Engineer: The target is the sulfur carrier subunit of a bacterial molybdopterin synthase, and the binder is a nanobody, numbered sequentially along its chain.

Target sequence: MNHEPISEDIQITVKLFAIFQEILATDEMQITLASGTSVSQIFDRLVSQHPHLEKWRSLTRYAVNLNFAEPQTILKNGDEVALIPPVSGG

Starting nanobody: QVQLQESGGGLVQPGGSLRLSCAASGSDFRILVTGWYRQVPGKERELVATITSSGETDFADSARGRFTISRGNAKNTVYLQMNNLKPEDTAVYYCWSLYVLGGMSETWGQGTQVTVSS

Backbone model:
């Protein structure tokens, strides 16, 4: 009866720079996310592996496919995301 | 490859001002963000101010109200105007940029020293 395949995962490339590259020890990673995921929700995945990143979440800006994106921007399969390093808090 | 060249650093008295410049060079590139980092020996590098290709700016709390960041008439030049300088602003200032050349990449300048002496 209910055997509809759910192929709603998307593959996202995340580019890392500056402080994020240092903390995560890589300049790029592949992330599998559910369809309908916003770009800012990438931080949920990162924090799950690196809890100390939580303090940067609200300070981070994003680019999707070479253009700035609002945090609520919905990702599509194959999107390339850059995490823009936060401005140092006072 | 995109290269950044900083200039404008120097020695200044407390309360004084300096204007830093960051010029980007290369071929077939597009800047997304240019920012200024600073680093005091023995401490982590901190991002002080950014300006996007659309002109949006952001500042660290320590810089807000004292620093401004702007684009020059030369399209790939960015300025950091630093006013009311304090001894704690003493650092090496690095230009940093996120740019597109085929893919997305970052680049750093070599740094320019700012010294605010009491």

What is the site like?

Analyst: It is largely hydrophobic, with the target's Phe17, Ala18, Leu66, Phe68, Pro85 and Val87 in loops, and Arg61, Ala63 and Ala82 on strands. All three CDRs and part of the framework meet it. Every structure and outcome here is computed rather than measured, with effects on binding read from modelled complexes.

Engineer: The first step is Leu32Asn in CDR1, where the leucine only grazes the target's Leu66 and Phe68. What happens?

Analyst: Predicted binding is reduced, and the starting design remains the incumbent. The variant has no reliable pose, but a polar amide is plausibly a poor partner for those nonpolar side chains.

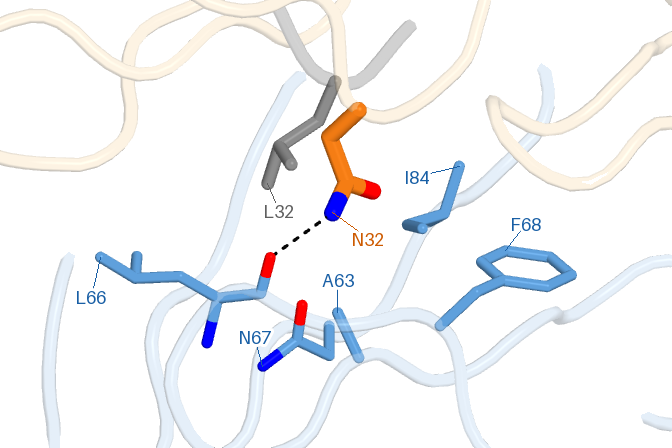
Leu32Asn near the target's Leu66, Asn67 and Phe68, with the old side chain gray, the new one orange and target residues blue. The close-ups each come from a single predicted structure, whose polar contacts are dashed; a bond that most other predictions lack is treated as absent in the text.

Engineer: And Leu32Asp, replacing the same lightly touching leucine?

Analyst: It is disfavored by the calculation, and the nanobody cannot be placed with confidence. Bringing a charge against a hydrophobic patch probably costs hydration with little in return.

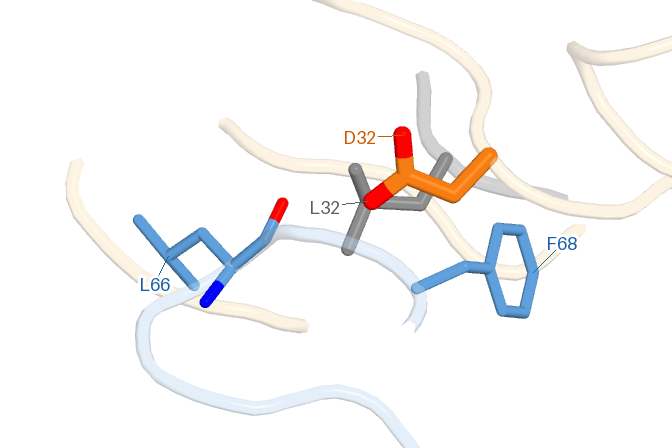
Leu32Asp beside the target's Leu66 and Phe68.

Engineer: Next is Phe59Val + Val100Leu. Phe59 in CDR2 brushes the target's Val87, and Val100 in CDR3 rests on its Leu66.

Analyst: The pair is expected to reduce affinity. No dependable complex emerges, so the contacts offer no explanation, and either mutation could be responsible.

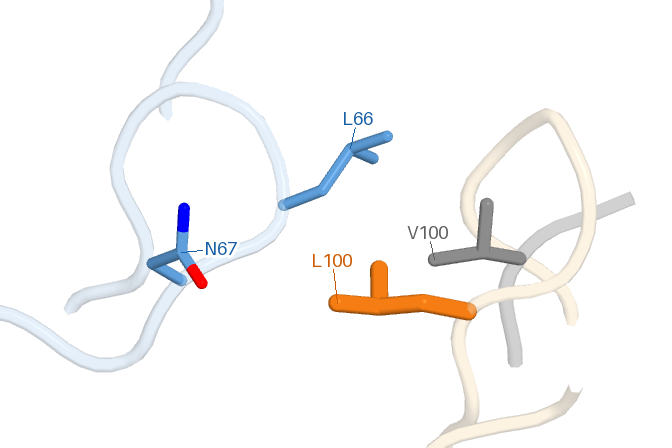
Val100Leu with the target's Leu66 and Asn67.

Engineer: What about Leu98Phe + Ser105Trp in CDR3? Leu98 lies against the target's Phe17, which Ser105 hardly reaches.

Analyst: That design is inferior by the score, with an uncertain pose. Adding two large rings near Phe17 may crowd it, though their effects cannot be separated.

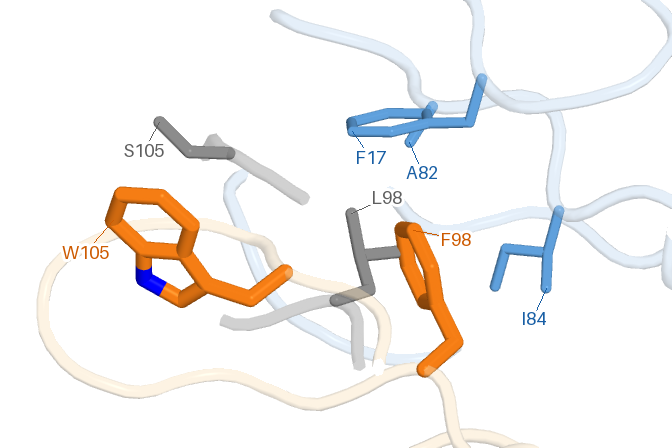
Leu98Phe + Ser105Trp with the target's Phe17, Ala82 and Ile84.

Engineer: Now Val33Leu + Leu98Val. Val33 in CDR1 sits on the target's Phe68, and Leu98 on its Phe17.

Analyst: Predicted binding is improved, and this becomes the incumbent, carrying both mutations forward. Each new residue keeps its predecessor's partner. Elsewhere, the backbone of the binder's Leu47 gains a hydrogen bond to the target's Ser88, and the binder's Met104 reaches the target's Val81. The nanobody may be seated a little differently, but neither mutation can be credited alone.

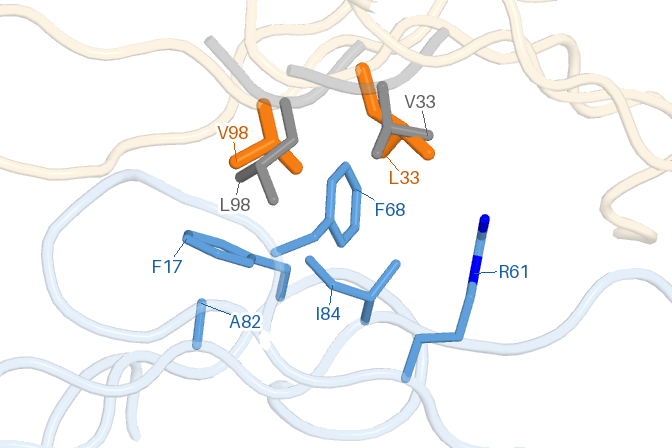
Val33Leu + Leu98Val with the target's Phe17, Arg61, Phe68 and Ile84.

Engineer: How does Thr50Trp fare? This CDR2 threonine contacts the target's Val87.

Analyst: It is strongly disfavored by the calculation, and no trustworthy pose is found. An indole is much bigger than threonine and may be awkward to accommodate beside Val87.

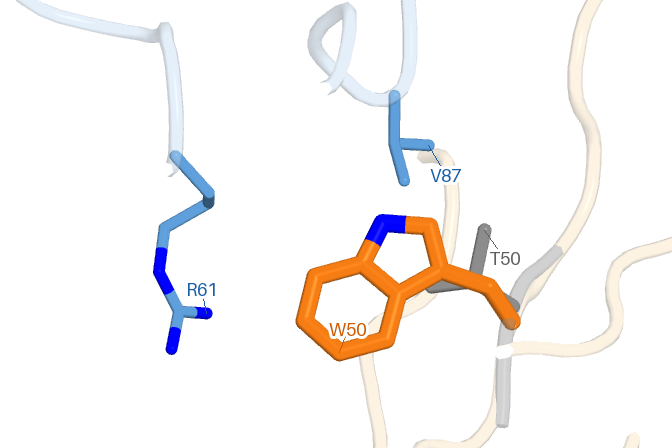
Thr50Trp near the target's Arg61 and Val87.

Engineer: Then Thr52Trp + Val98Leu. Thr52 in CDR2 leans on the target's Phe68, and Val98 on its Phe17.

Analyst: The combination is far inferior by the score, and its placement is unresolved. I suspect the bulky tryptophan, since leucine at 98 fits in the starting complex, but this step does not isolate it.

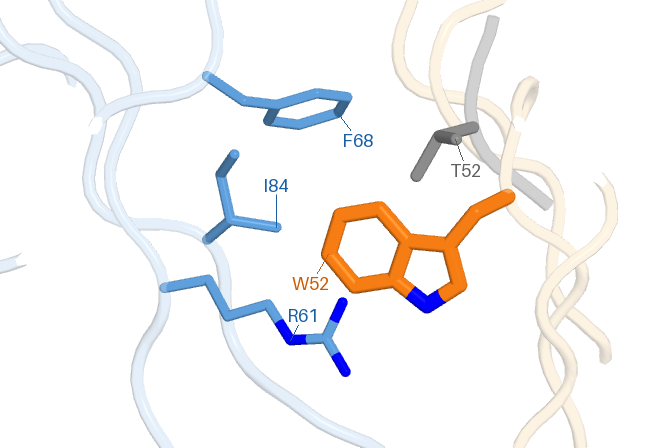
Thr52Trp with the target's Arg61, Phe68 and Ile84.

Engineer: What does Ser105Val do on its own? The serine has only glancing contact with the target's Phe17.

Analyst: It is expected to reduce affinity sharply, leaving no credible pose. Such a marginal contact does not explain so large a loss. Valine's branching close to the backbone might disturb CDR3, but that is conjecture.

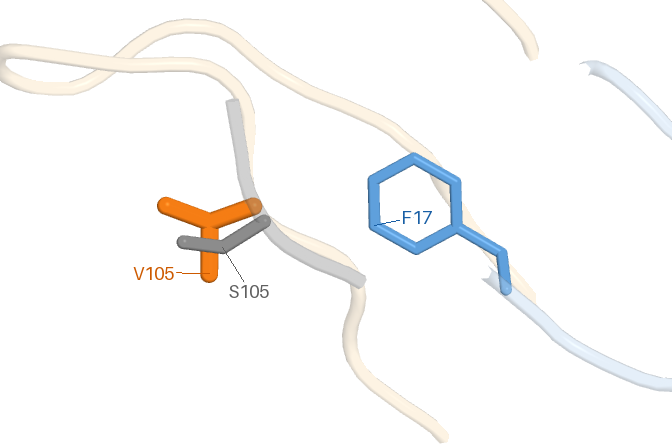
Ser105Val beside the target's Phe17.

Engineer: Next comes Leu32Phe. In the incumbent, Leu32 is packed against the target's Phe68.

Analyst: Predicted binding is greatly improved, making this the new incumbent. Phe32 spreads across the target's Ala63, Asn67, Phe68 and Ile84, and the binder's Leu47 picks up the target's Pro85. Meanwhile the binder's Leu33 leaves Phe68, and its Met104 loses the target's Glu80 and Val81. The ring probably fills a mostly nonpolar hollow that leucine only partly occupies, which would also fit the losses with asparagine and aspartate.

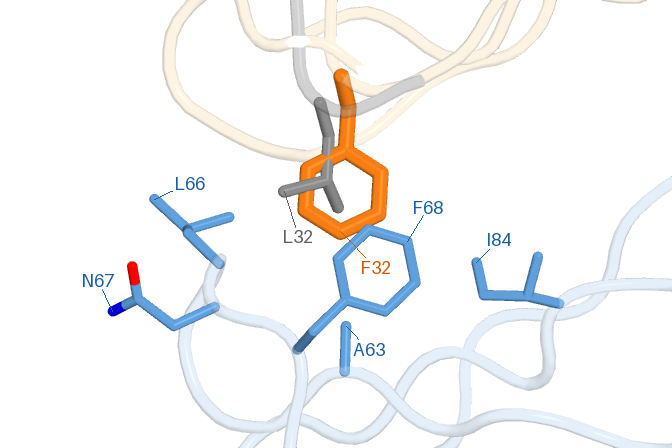
Leu32Phe among the target's Ala63, Leu66, Asn67, Phe68 and Ile84.

Engineer: And Val98Leu by itself, with the valine still against the target's Phe17?

Analyst: This is favored by the calculation and joins the incumbent, restoring the original residue. Leu98 stays on Phe17, the binder's Met104 gains packing on that ring, and its Glu106 gains a hydrogen bond to the target's Gln21. The longer side chain may settle CDR3 more snugly. The result also casts more suspicion on Thr52Trp in the earlier pair, although position 32 has changed since then.

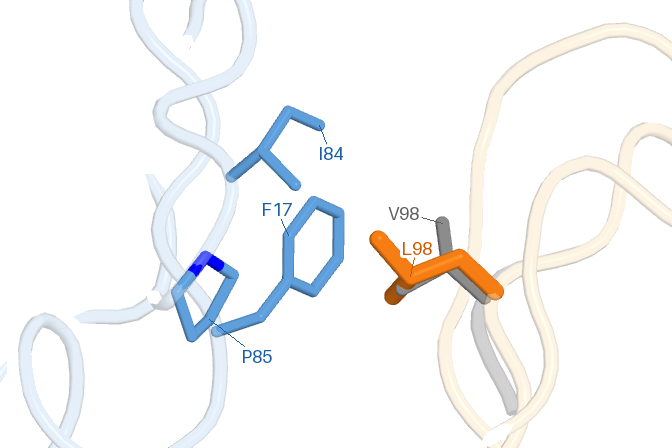
Val98Leu with the target's Phe17, Ile84 and Pro85.

Engineer: Now Thr50Trp + Gly102Phe. Thr50 at this point just skims the target's Val87, and Gly102 in CDR3 skims its Leu66.

Analyst: Predicted binding is reduced. Trp50 does pack against Val87, but Phe102 finds no lasting partner, and the incumbent's salt bridge between framework Arg45 and the target's Glu22 disappears. The extra bulk may shift the nanobody at the expense of that distant contact. Either mutation could contribute, though Thr50Trp also loses ground when made alone.

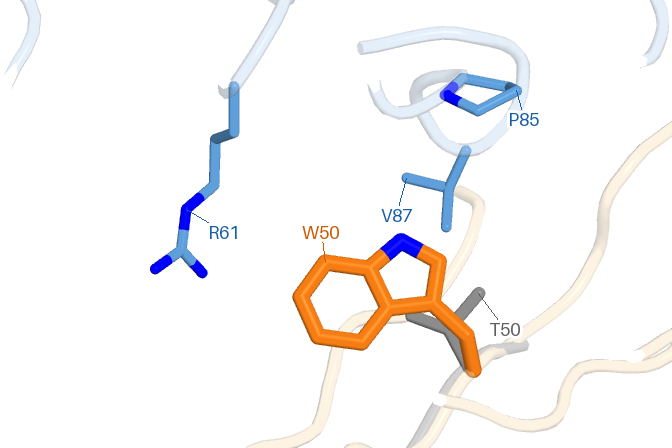
Thr50Trp with the target's Arg61, Pro85 and Val87.

Engineer: What of Ser105Tyr, where the serine still sits at the fringe of the target's Phe17?

Analyst: Predicted binding is essentially unchanged, so the incumbent stays. Tyrosine makes the same faint contact, suggesting that its ring lies mostly outside the interface. Size alone is therefore an unlikely explanation for the loss with valine, which arises in an earlier design.

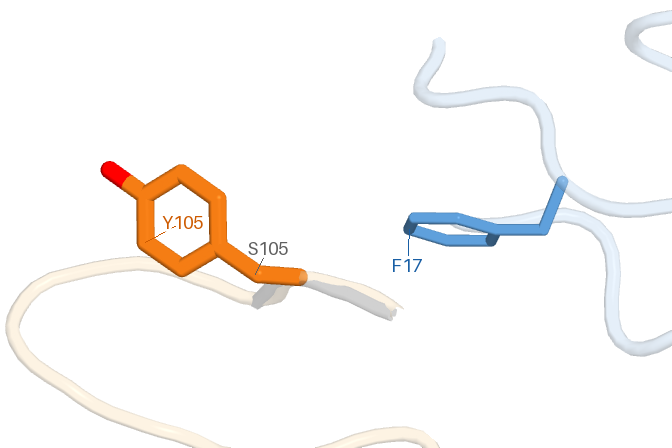
Ser105Tyr beside the target's Phe17.

Engineer: Consider Phe32Gly. The phenylalanine contacts the target's Ala63, Asn67, Phe68 and Ile84.

Analyst: The calculation disfavors it heavily and gives no convincing pose. Glycine presumably leaves the hollow empty and may also loosen CDR1.

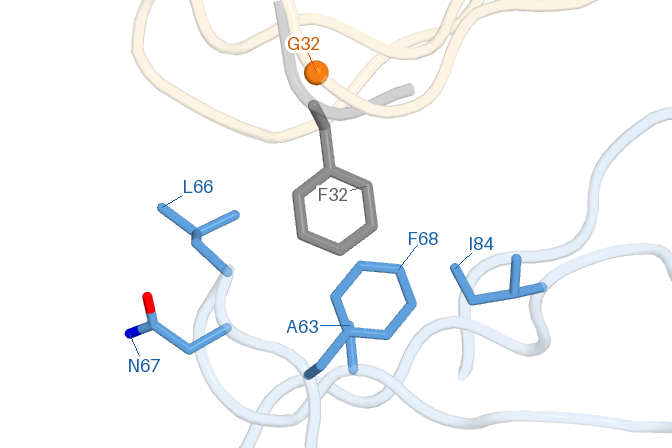
Phe32Gly, with the variant overlaid on the earlier design's pose, among the target's Ala63, Leu66, Asn67, Phe68 and Ile84.

Engineer: How about Leu98Ile + Ser105His? Leu98 presses on the target's Phe17, while Ser105 scarcely meets it.

Analyst: The design is about level with the incumbent by the score, and neither mutation is kept. Ile98 holds on to Phe17, and His105 remains peripheral. The binder's Met104 trades Phe17 for the target's Ala63 and Ala82, so one nonpolar contact may simply be making up for another.

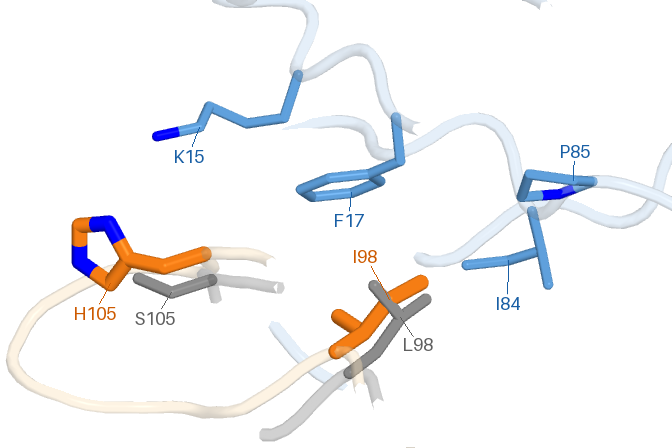
Leu98Ile + Ser105His with the target's Lys15, Phe17, Ile84 and Pro85.

Engineer: Then Glu106Met in CDR3. The glutamate lies along the target's Phe17 and hydrogen bonds to its Gln21 and the backbone of its Ala18.

Analyst: A large drop in affinity is expected, and the pose becomes unreliable. Methionine has similar length and could offer packing, but it cannot stand in for the carboxylate, so the lost hydrogen bonds are the likely cause.

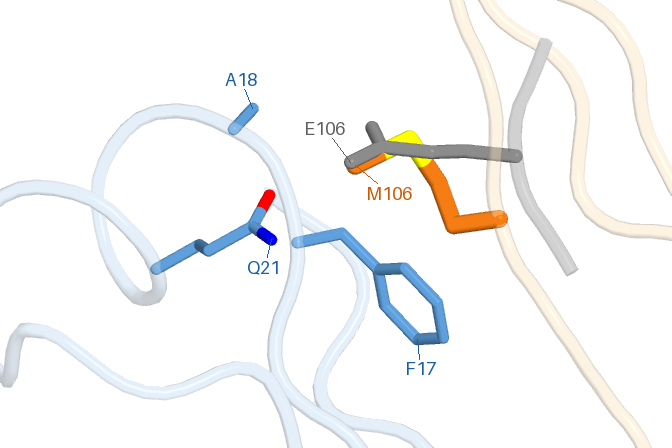
Glu106Met with the target's Phe17, Ala18 and Gln21.

Engineer: And Phe32Leu + Glu106Asp? Phe32 occupies the hollow by the target's Phe68 and Ile84, and Glu106 engages its Phe17, Ala18 and Gln21.

Analyst: Predicted binding is much reduced, with no well-defined complex. Leucine undoes an earlier large gain, and aspartate keeps the charge but may be too short for the hydrogen bonds. Since the reversion could account for the loss, this says little about aspartate itself.

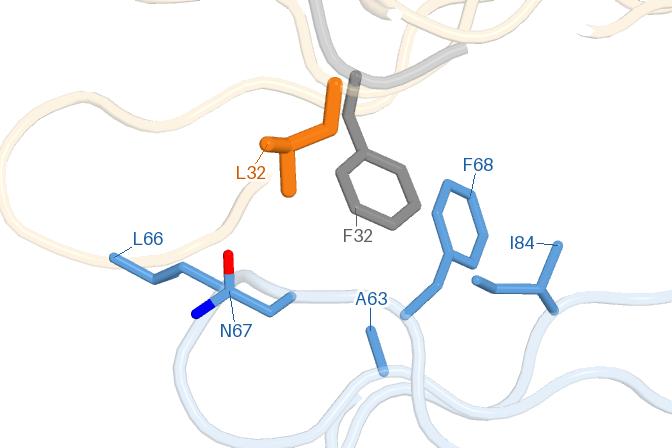
Phe32Leu among the target's Ala63, Leu66, Asn67, Phe68 and Ile84.

Engineer: Which design is best overall?

Analyst: The starting nanobody with Leu32Phe + Val33Leu, position 98 having returned to leucine. It is far superior to the start by the score, and its interface is predicted with confidence. Leu33 is never tested alone and makes no steady target contact in this model, so its value is uncertain.

Final sequence: QVQLQESGGGLVQPGGSLRLSCAASGSDFRIFLTGWYRQVPGKERELVATITSSGETDFADSARGRFTISRGNAKNTVYLQMNNLKPEDTAVYYCWSLYVLGGMSETWGQGTQVTVSS

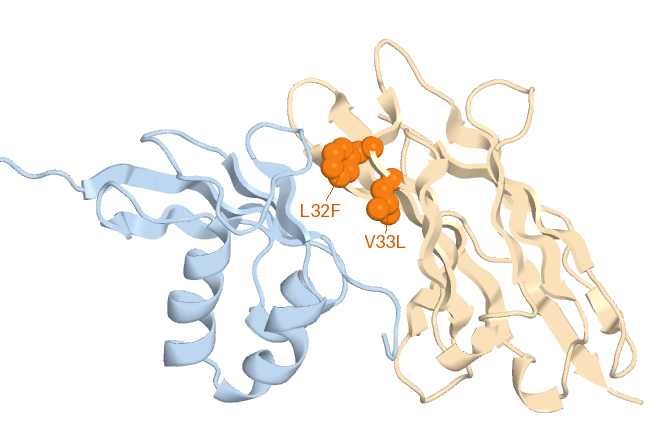
The whole final complex, with the target pale blue, the binder pale orange and the side chains that differ from the start as orange spheres.

Engineer: So what does this target want from a binder?

Analyst: The predictions favor an aromatic ring at binder position 32, with phenylalanine covering the target's Ala63, Asn67, Phe68 and Ile84. At 98 they favor a medium aliphatic side chain against the target's Phe17: leucine beats valine once Phe32 is present, and isoleucine appears tolerable. At 106 they favor glutamate, which combines packing on Phe17 with hydrogen bonds to Ala18 and Gln21.

Around these, the modelled binder places Val100 and Met104 on the target's Leu66, and Tyr37, Trp96 and Trp108 on its Ala18. The binder's Leu47 lies along the target's Pro85, Val87 and Ser88, while its Arg45 and Glu56 form salt bridges with Glu22 and Arg61. These supporting contacts are not tested one by one.

The predictions argue against asparagine, aspartate or glycine at 32, methionine at 106, tryptophan at 50 and probably at 52, and valine at 105, at least before Phe32 is in place. Tyrosine or histidine at 105 brings no evident gain. Of the places tried, extra bulk is clearly favored at 32, where the target appears to have a hollow to receive it.